The starting design is a 68-residue helical minibinder that lays its first two helices against a helix of its target, riboflavin kinase from Candidatus Magasanikbacteria bacterium.

Target sequence: MENNMFTAMVIQGEQFARVLGFPTANLAIPPKILNLDDGVYAALTIIDNVFYNSALIISRDGEKVEVHVLDQDLDLYGKEIAVQYLSFICPIIPCSGKTTLKSVVIFAIEKVRSFFDSYHSN

Starting binder: QRSVEERMRILDAAQAFFLEAAEEVDDEDADRLIDQIFRIAREYEDELANMSQEEMYEFFREKLEELQ

Folding the sequences together gives this model.
Amino acid sequence: MENNMFTAMVIQGEQFARVLGFPTANLAIPPKILNLDDGVYAALTIIDNVFYNSALIISRDGEKVEVHVLDQDLDLYGKEIAVQYLSFICPIIPCSGKTTLKSVVIFAIEKVRSFFDSYHSN
Amino acid sequence: QRSVEERMRILDAAQAFFLEAAEEVDDEDADRLIDQIFRIAREYEDELANMSQEEMYEFFREKLEELQ
């Protein structure tokens, strides 16, 4: 049984990498429902029956759930969206300073993008 | 076509190399370094896929010296 899809309201909150130009949508979903370890996952965001390649970011011991829609500038605040998570990609690497945060975010996003290059080629 | 696992291994090596190399440069040079490492990782994907982690590290170092 595929139990990898959920819906959640997009709420206001701190964003993982907003200062670097990678906006995220904060999702209101109880940590117990997801039951996923902290990390970055490849995921699909479904909005109005359109599927978007995304990074699902779980942090703070499951307390914070965010999604970044790749290569899109979408205003999702206040909307209910569906997310289908596909694969664990990488852990959240601790960082300090803007340069270190940039490296963590850019490499994580490139790993997610690499996943989707293969995922859509079948 | 390169498998996802092989590309992930290369990206992990690139990130490890960057984190060590960035300790010795200022923030502006570190931004340029990230871009250079990504270009090398993409351009030499076939070569890197056949290397150990230590071989990839030396490869990144050598290619970056060529750009200096």

Binder residues Ala14, Gln15, Phe18 and Phe38 surround the target's Phe107. Around them, binder Arg7, Asp12 and Asp31 form salt bridges with target Asp117, Lys111 and Lys102, respectively. All structures and binding changes here are computed predictions, not measurements.

Each trial mutates the running best, initially the starting design. Mutations are always in the binder, and residues numbered above 68 belong to the target.

Trial 1 is Ala14→Asn + Ile34→Gln. Ala14 rests on target Phe107, and Ile34, in helix 2, on Ser103 and Ile106. The model predicts impaired binding, and the pair is dropped. No reliable pose emerges, perhaps because polar amides suit this largely nonpolar patch poorly.

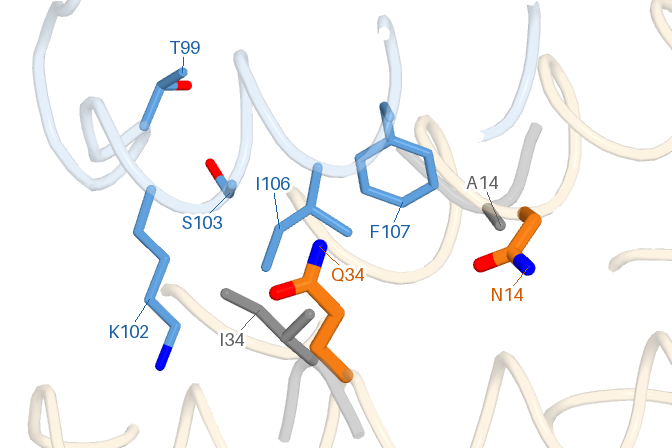
Ile34→Gln and Ala14→Asn near target Ser103, Ile106 and Phe107, with old side chains gray, new ones orange and target residues blue. Only one of the repeated predictions is pictured each time, with dashes for its possible hydrogen bonds; the discussion ignores those that don't recur across predictions.

Trial 2 makes Gln15→Lys + Leu19→Phe in helix 1. Gln15 lies against target Phe107 and hydrogen-bonds to Lys111, while Leu19 grazes Ser103. For this binder, the pair greatly hinders predicted binding. The model cannot place the variant with confidence; a lysine at 15 would plausibly lose the hydrogen bond and repel Lys111.

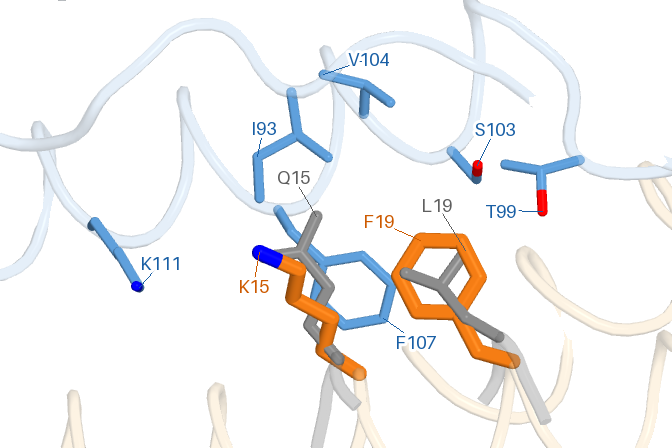
Gln15→Lys and Leu19→Phe with target Ser103, Phe107 and Lys111.

Trial 3 combines Val4→Ser + Asp12→Gln + Gln15→Tyr + Leu19→Val. Val4 touches target Phe115, Asp12 and Gln15 both engage Lys111, and Leu19 is peripheral. From what the model says, the set likely diminishes binding sharply. The pose is uncertain, but replacing both polar partners of Lys111 is a possible cause.

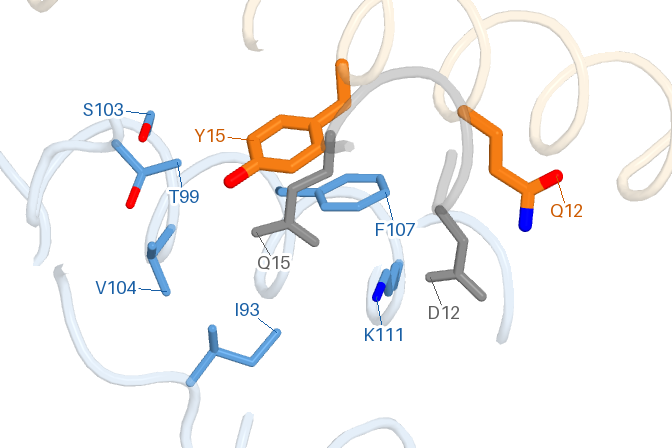
Gln15→Tyr and Asp12→Gln with target Phe107 and Lys111.

Trial 4 makes Phe38→Tyr + Arg42→Asn in helix 2. Phe38 covers target Ile106, Phe107 and Glu110, and Arg42 just reaches Glu110. The modelled interaction with the target suffers. Tyr38 hydrogen-bonds to Glu110 but leaves Phe107, and Asn42 has no lasting contact. Elsewhere, Val4 gains Ser114 and Ser118 and Leu11 gains Phe107, while Phe18 loses Phe107 and Ile34 loses Ile106. The new contacts may not repay the disturbed central packing.

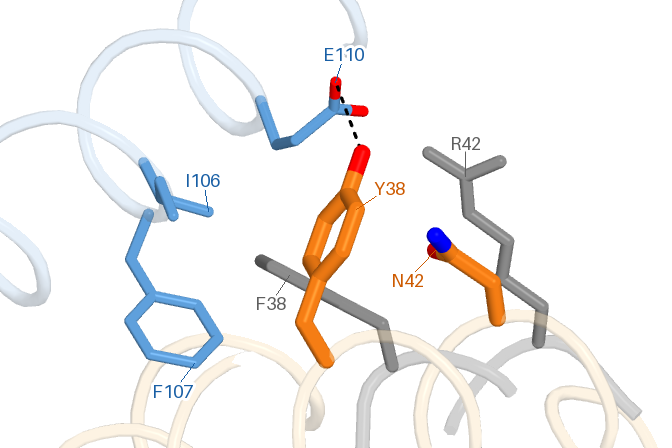
Phe38→Tyr and Arg42→Asn with target Ile106, Phe107 and Glu110.

Trial 5, Asp12→Ala + Ala14→Pro, changes the salt-bridge partner of target Lys111 and a small residue against Phe107. With these mutations, computed binding comes out far weaker than for the running best. There is no dependable pose, but alanine cannot pair with a charge, and proline probably distorts helix 1.

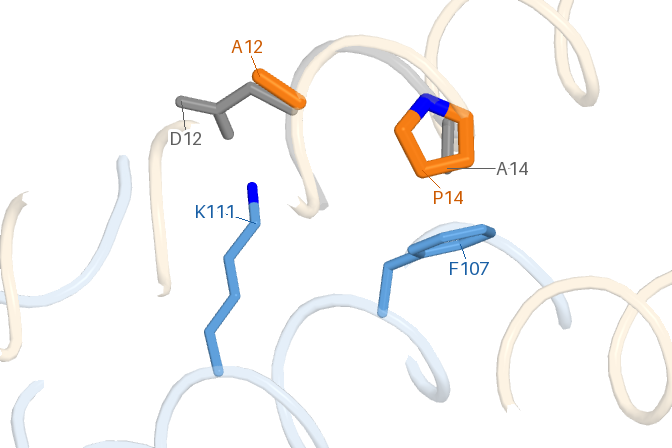
Ala14→Pro and Asp12→Ala with target Phe107 and Lys111.

Trial 6 is Phe18→Ile + Phe38→Tyr. Both original rings contact target Phe107, and Phe18 also meets Ser103. The variant is predicted to be strongly affinity-lowering, and its placement is unresolved. Tyr38 still allowed a pose in trial 4, so exchanging the flat ring at 18 for a branched side chain may add to the damage.

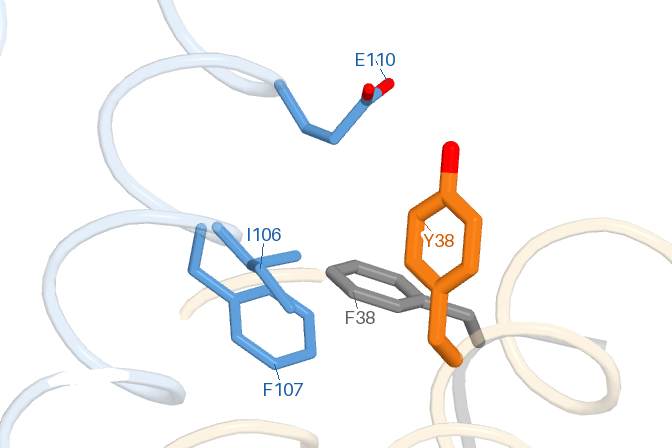
Phe38→Tyr with target Ile106, Phe107 and Glu110.

Trial 7 makes Val4→Arg + Met8→Glu + Gln15→Phe + Leu19→Phe. Val4 and Met8 share target Phe115, Met8 also touches Ile89 and Lys111, Gln15 bonds to Lys111, and Leu19 skims Ser103. The model's output is impaired binding, without a clear pose. Charges beside the nonpolar Phe115 and loss of the Gln15 hydrogen bond could both contribute.

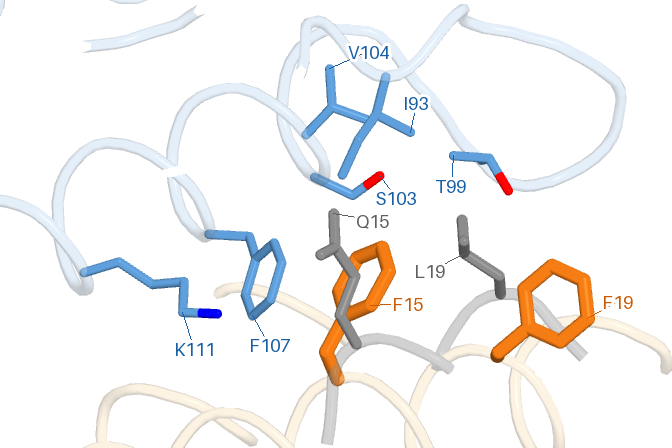
Gln15→Phe and Leu19→Phe with target Ser103, Phe107 and Lys111.

Trial 8 is Asp12→Leu + Phe18→Tyr. Asp12 pairs with target Lys111, and Phe18 sits on Ser103 and Phe107. For this binder, the change is expected to hinder binding severely. The contacts cannot be read reliably, but leucine forfeits the salt bridge, and tyrosine's hydroxyl may be hard to accommodate.

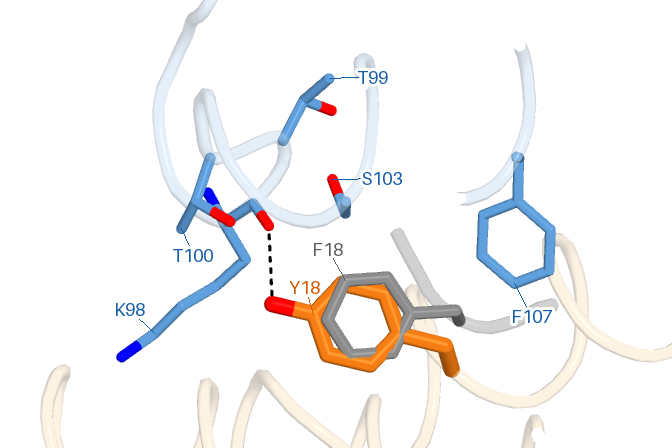
Phe18→Tyr with target Thr99, Ser103 and Phe107.

Trial 9 combines Arg7→His + Ala14→Gly + Gln15→Arg + Ala30→Arg. Arg7 engages target Asp117 and Ser118, Ala14 and Gln15 flank Phe107, and Ala30 brushes Thr99. According to the model, binding likely falls a long way. No convincing complex forms; possible reasons include a lost salt bridge, a helix loosened by glycine and a positive charge beside Lys111.

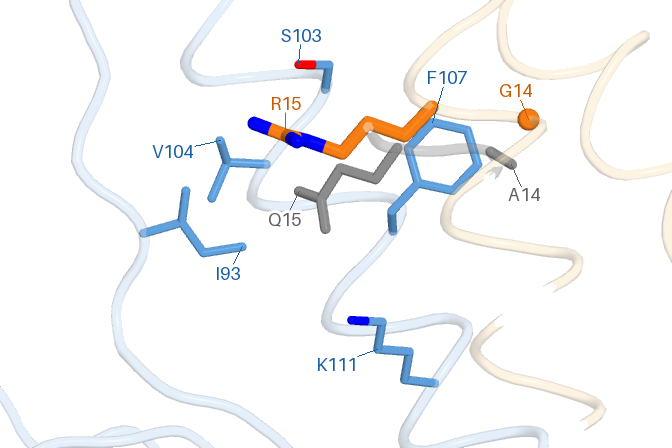
Gln15→Arg and Ala14→Gly with target Phe107 and Lys111.

Trial 10 makes Leu11→Phe + Asp12→Glu + Asp27→Asn + Arg42→Met. Leu11 lies along target Glu110 and Lys111, Asp12 pairs with Lys111, Asp27 hydrogen-bonds to Thr99, and Arg42 grazes Glu110. The predicted interaction suffers badly, so the starting design remains the running best. The pose is doubtful, though the larger side chains at 11 and 12 may fit poorly around Lys111.

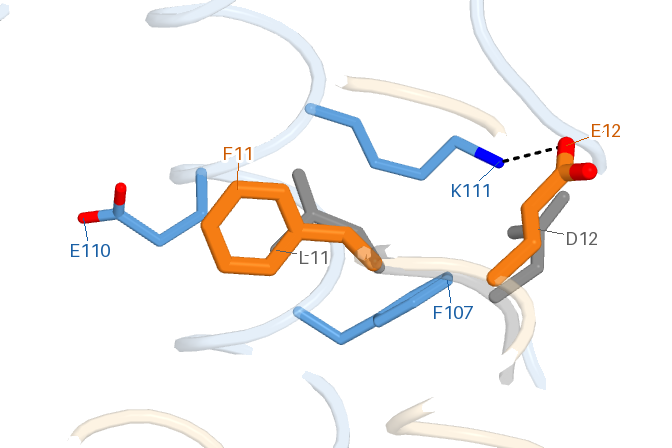
Leu11→Phe and Asp12→Glu with target Phe107, Glu110 and Lys111.

Trial 11 is Val4→Leu + Leu19→Gln, toward opposite ends of helix 1. Val4 touches target Phe115, and Leu19 hardly reaches Ser103. With this pair, predicted binding comes out stronger than for the running best, and both mutations are carried forward. Leu4 contacts Ser114 as well as Phe115, while Gln19 brushes Thr99. Longer nonpolar reach at 4 may help, as may a polar residue at the rim.

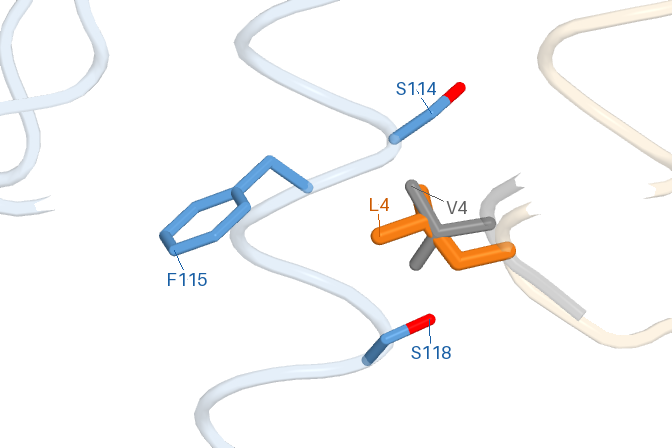
Val4→Leu with target Ser114, Phe115 and Ser118.

Trial 12 combines Leu4→Phe + Arg7→Gln + Gln15→Gly + Asp31→Pro. Leu4 rests on target Ser114 and Phe115, while Arg7, Gln15 and Asp31 make polar links to Asp117, Lys111 and Lys102, respectively. The model classes the variant as heavily affinity-lowering, and it is set aside. It has no settled pose, probably because salt bridges and a hydrogen bond go while glycine and proline destabilize the helices.

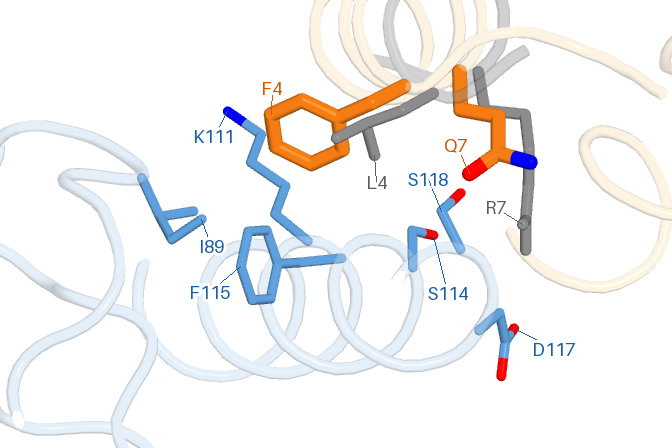
Leu4→Phe and Arg7→Gln with target Ser114, Phe115 and Asp117.

Trial 13 is Met8→Leu + Phe38→Ile. In the running best, Met8 touches target Ile89 and Lys111, and Phe38 touches Ile106, Phe107 and Glu110. The model predicts improved binding, making this the running best. Leu8 keeps Lys111, and Ile38 keeps Phe107 and Glu110. Neither gains a partner, so the contacts do not explain the improvement.

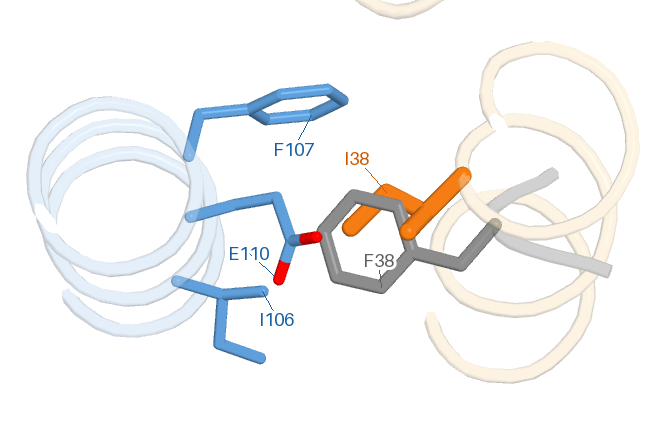
Phe38→Ile with target Ile106, Phe107 and Glu110.

Trial 14 makes Leu4→Glu + Leu11→Gly + Ala22→Arg + Glu23→Arg. Leu4 meets target Ser114 and Phe115, and Leu11 meets Glu110 and Lys111. Glu23 lies against Lys98, which Ala22 only skims. For this binder, the set greatly hinders modelled binding and is discarded. The placement is unreliable; losing the leucines' packing and putting arginines near Lys98 are both plausible causes.

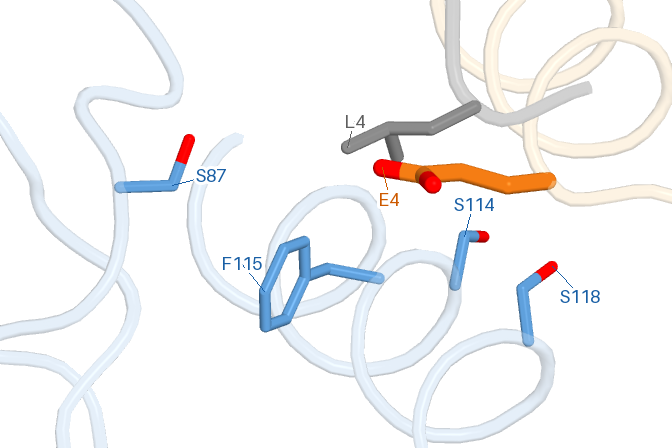
Leu4→Glu with target Ser114, Phe115 and Ser118.

Trial 15 combines Gln1→Ser + Phe18→His + Ile37→Leu + Glu58→Ala. Phe18 contacts target Ser103 and Phe107, and Ile37 grazes Phe107. Gln1, at the N-terminus, and Glu58, in helix 3, have no stable target partner. From what the model says, the set likely enhances binding, and all four mutations are kept. His18 stays on Phe107, the other three make no lasting contact, and Ala14 and Ile34 gain contact with Phe107. A smaller ring at 18 may let its neighbours close in, though no mutation is tested alone.

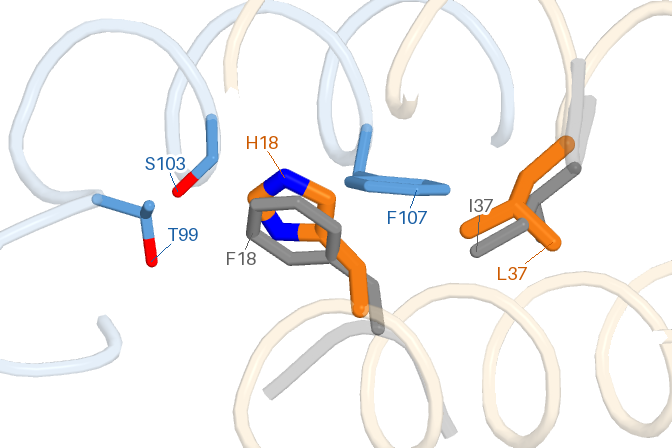
Phe18→His and Ile37→Leu with target Thr99, Ser103 and Phe107.

Trial 16 is Leu4→Phe + Gln19→Phe. Leu4 sits on target Ser114 and Phe115, and Gln19 lightly touches Ile93 and Thr99. The computed interaction is essentially unaffected, so the running best stands. Phe4 adds Ile89 and a backbone hydrogen bond to Ser118, and Phe19 leans on Ile93. These outer positions seem to accept rings without profiting from the added contacts.

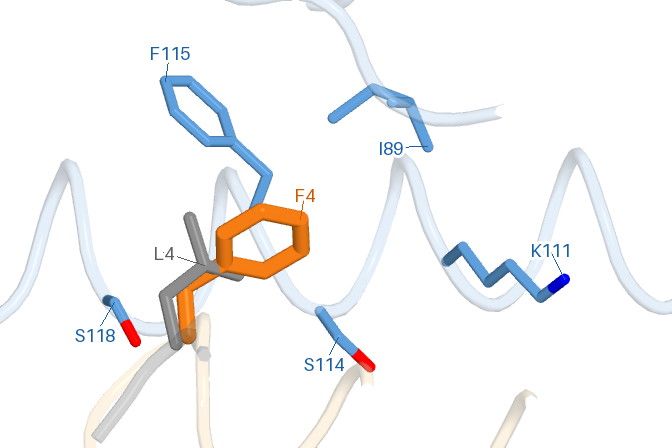
Leu4→Phe with target Ile89, Ser114, Phe115 and Ser118.

Trial 17 is Arg2→Pro + Asp26→Ser. Arg2 begins helix 1 without a regular target contact, and Asp26, in a loop, just reaches target Lys98. With this pair, predicted binding comes out about equal to the running best, and neither mutation is kept. Neither new residue holds a contact, and proline is probably tolerated because a helix's first turn does not need its backbone NH.

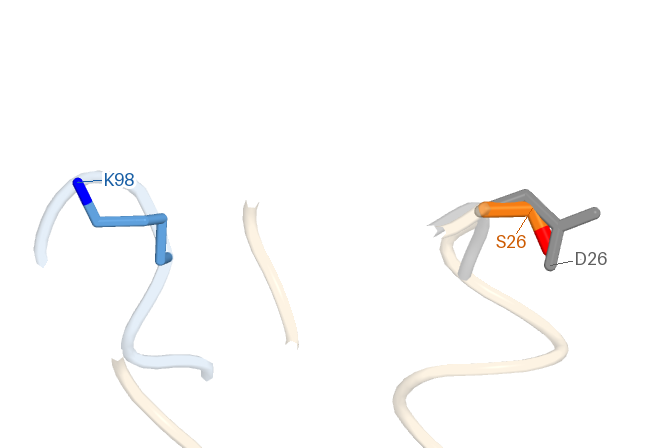
Asp26→Ser with target Lys98.

The overall best is the design from trial 15, predicted to bind far better than the start and modelled with a confident interface. It carries Gln1→Ser + Val4→Leu + Met8→Leu + Phe18→His + Leu19→Gln + Ile37→Leu + Phe38→Ile + Glu58→Ala.

Final binder: SRSLEERLRILDAAQAFHQEAAEEVDDEDADRLIDQLIRIAREYEDELANMSQEEMYAFFREKLEELQ

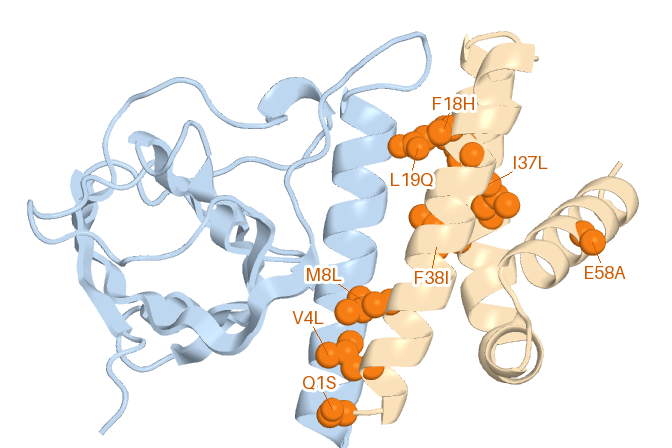
The final complex, with the target pale blue, the binder pale orange and side chains that differ from the start as orange spheres.

Against this target, the predictions favor compact packing around Phe107: a small Ala14, a modest ring such as His18, and aliphatic Ile34 and Ile38. They favor leucines at binder positions 8 and 11 along target Lys111, and a sizeable nonpolar residue, leucine or phenylalanine, at position 4 over Ser114 and Phe115.

They also favor keeping Asp12 and Gln15 as partners for Lys111. Every variant replacing either fares worse, although always with other mutations present. In the final model, binder Arg7, Asp31 and Arg42 form salt bridges with target Asp117, Lys102 and Glu110, though Arg42 also lies near the like-charged Arg113. Binder Val25 adds a backbone hydrogen bond to Lys98.

Judging from these combined mutations, the predictions disfavor proline or glycine within the contacting helices, charged residues facing Phe115, positive charge at position 15, and polar amides at 14 and 34 together.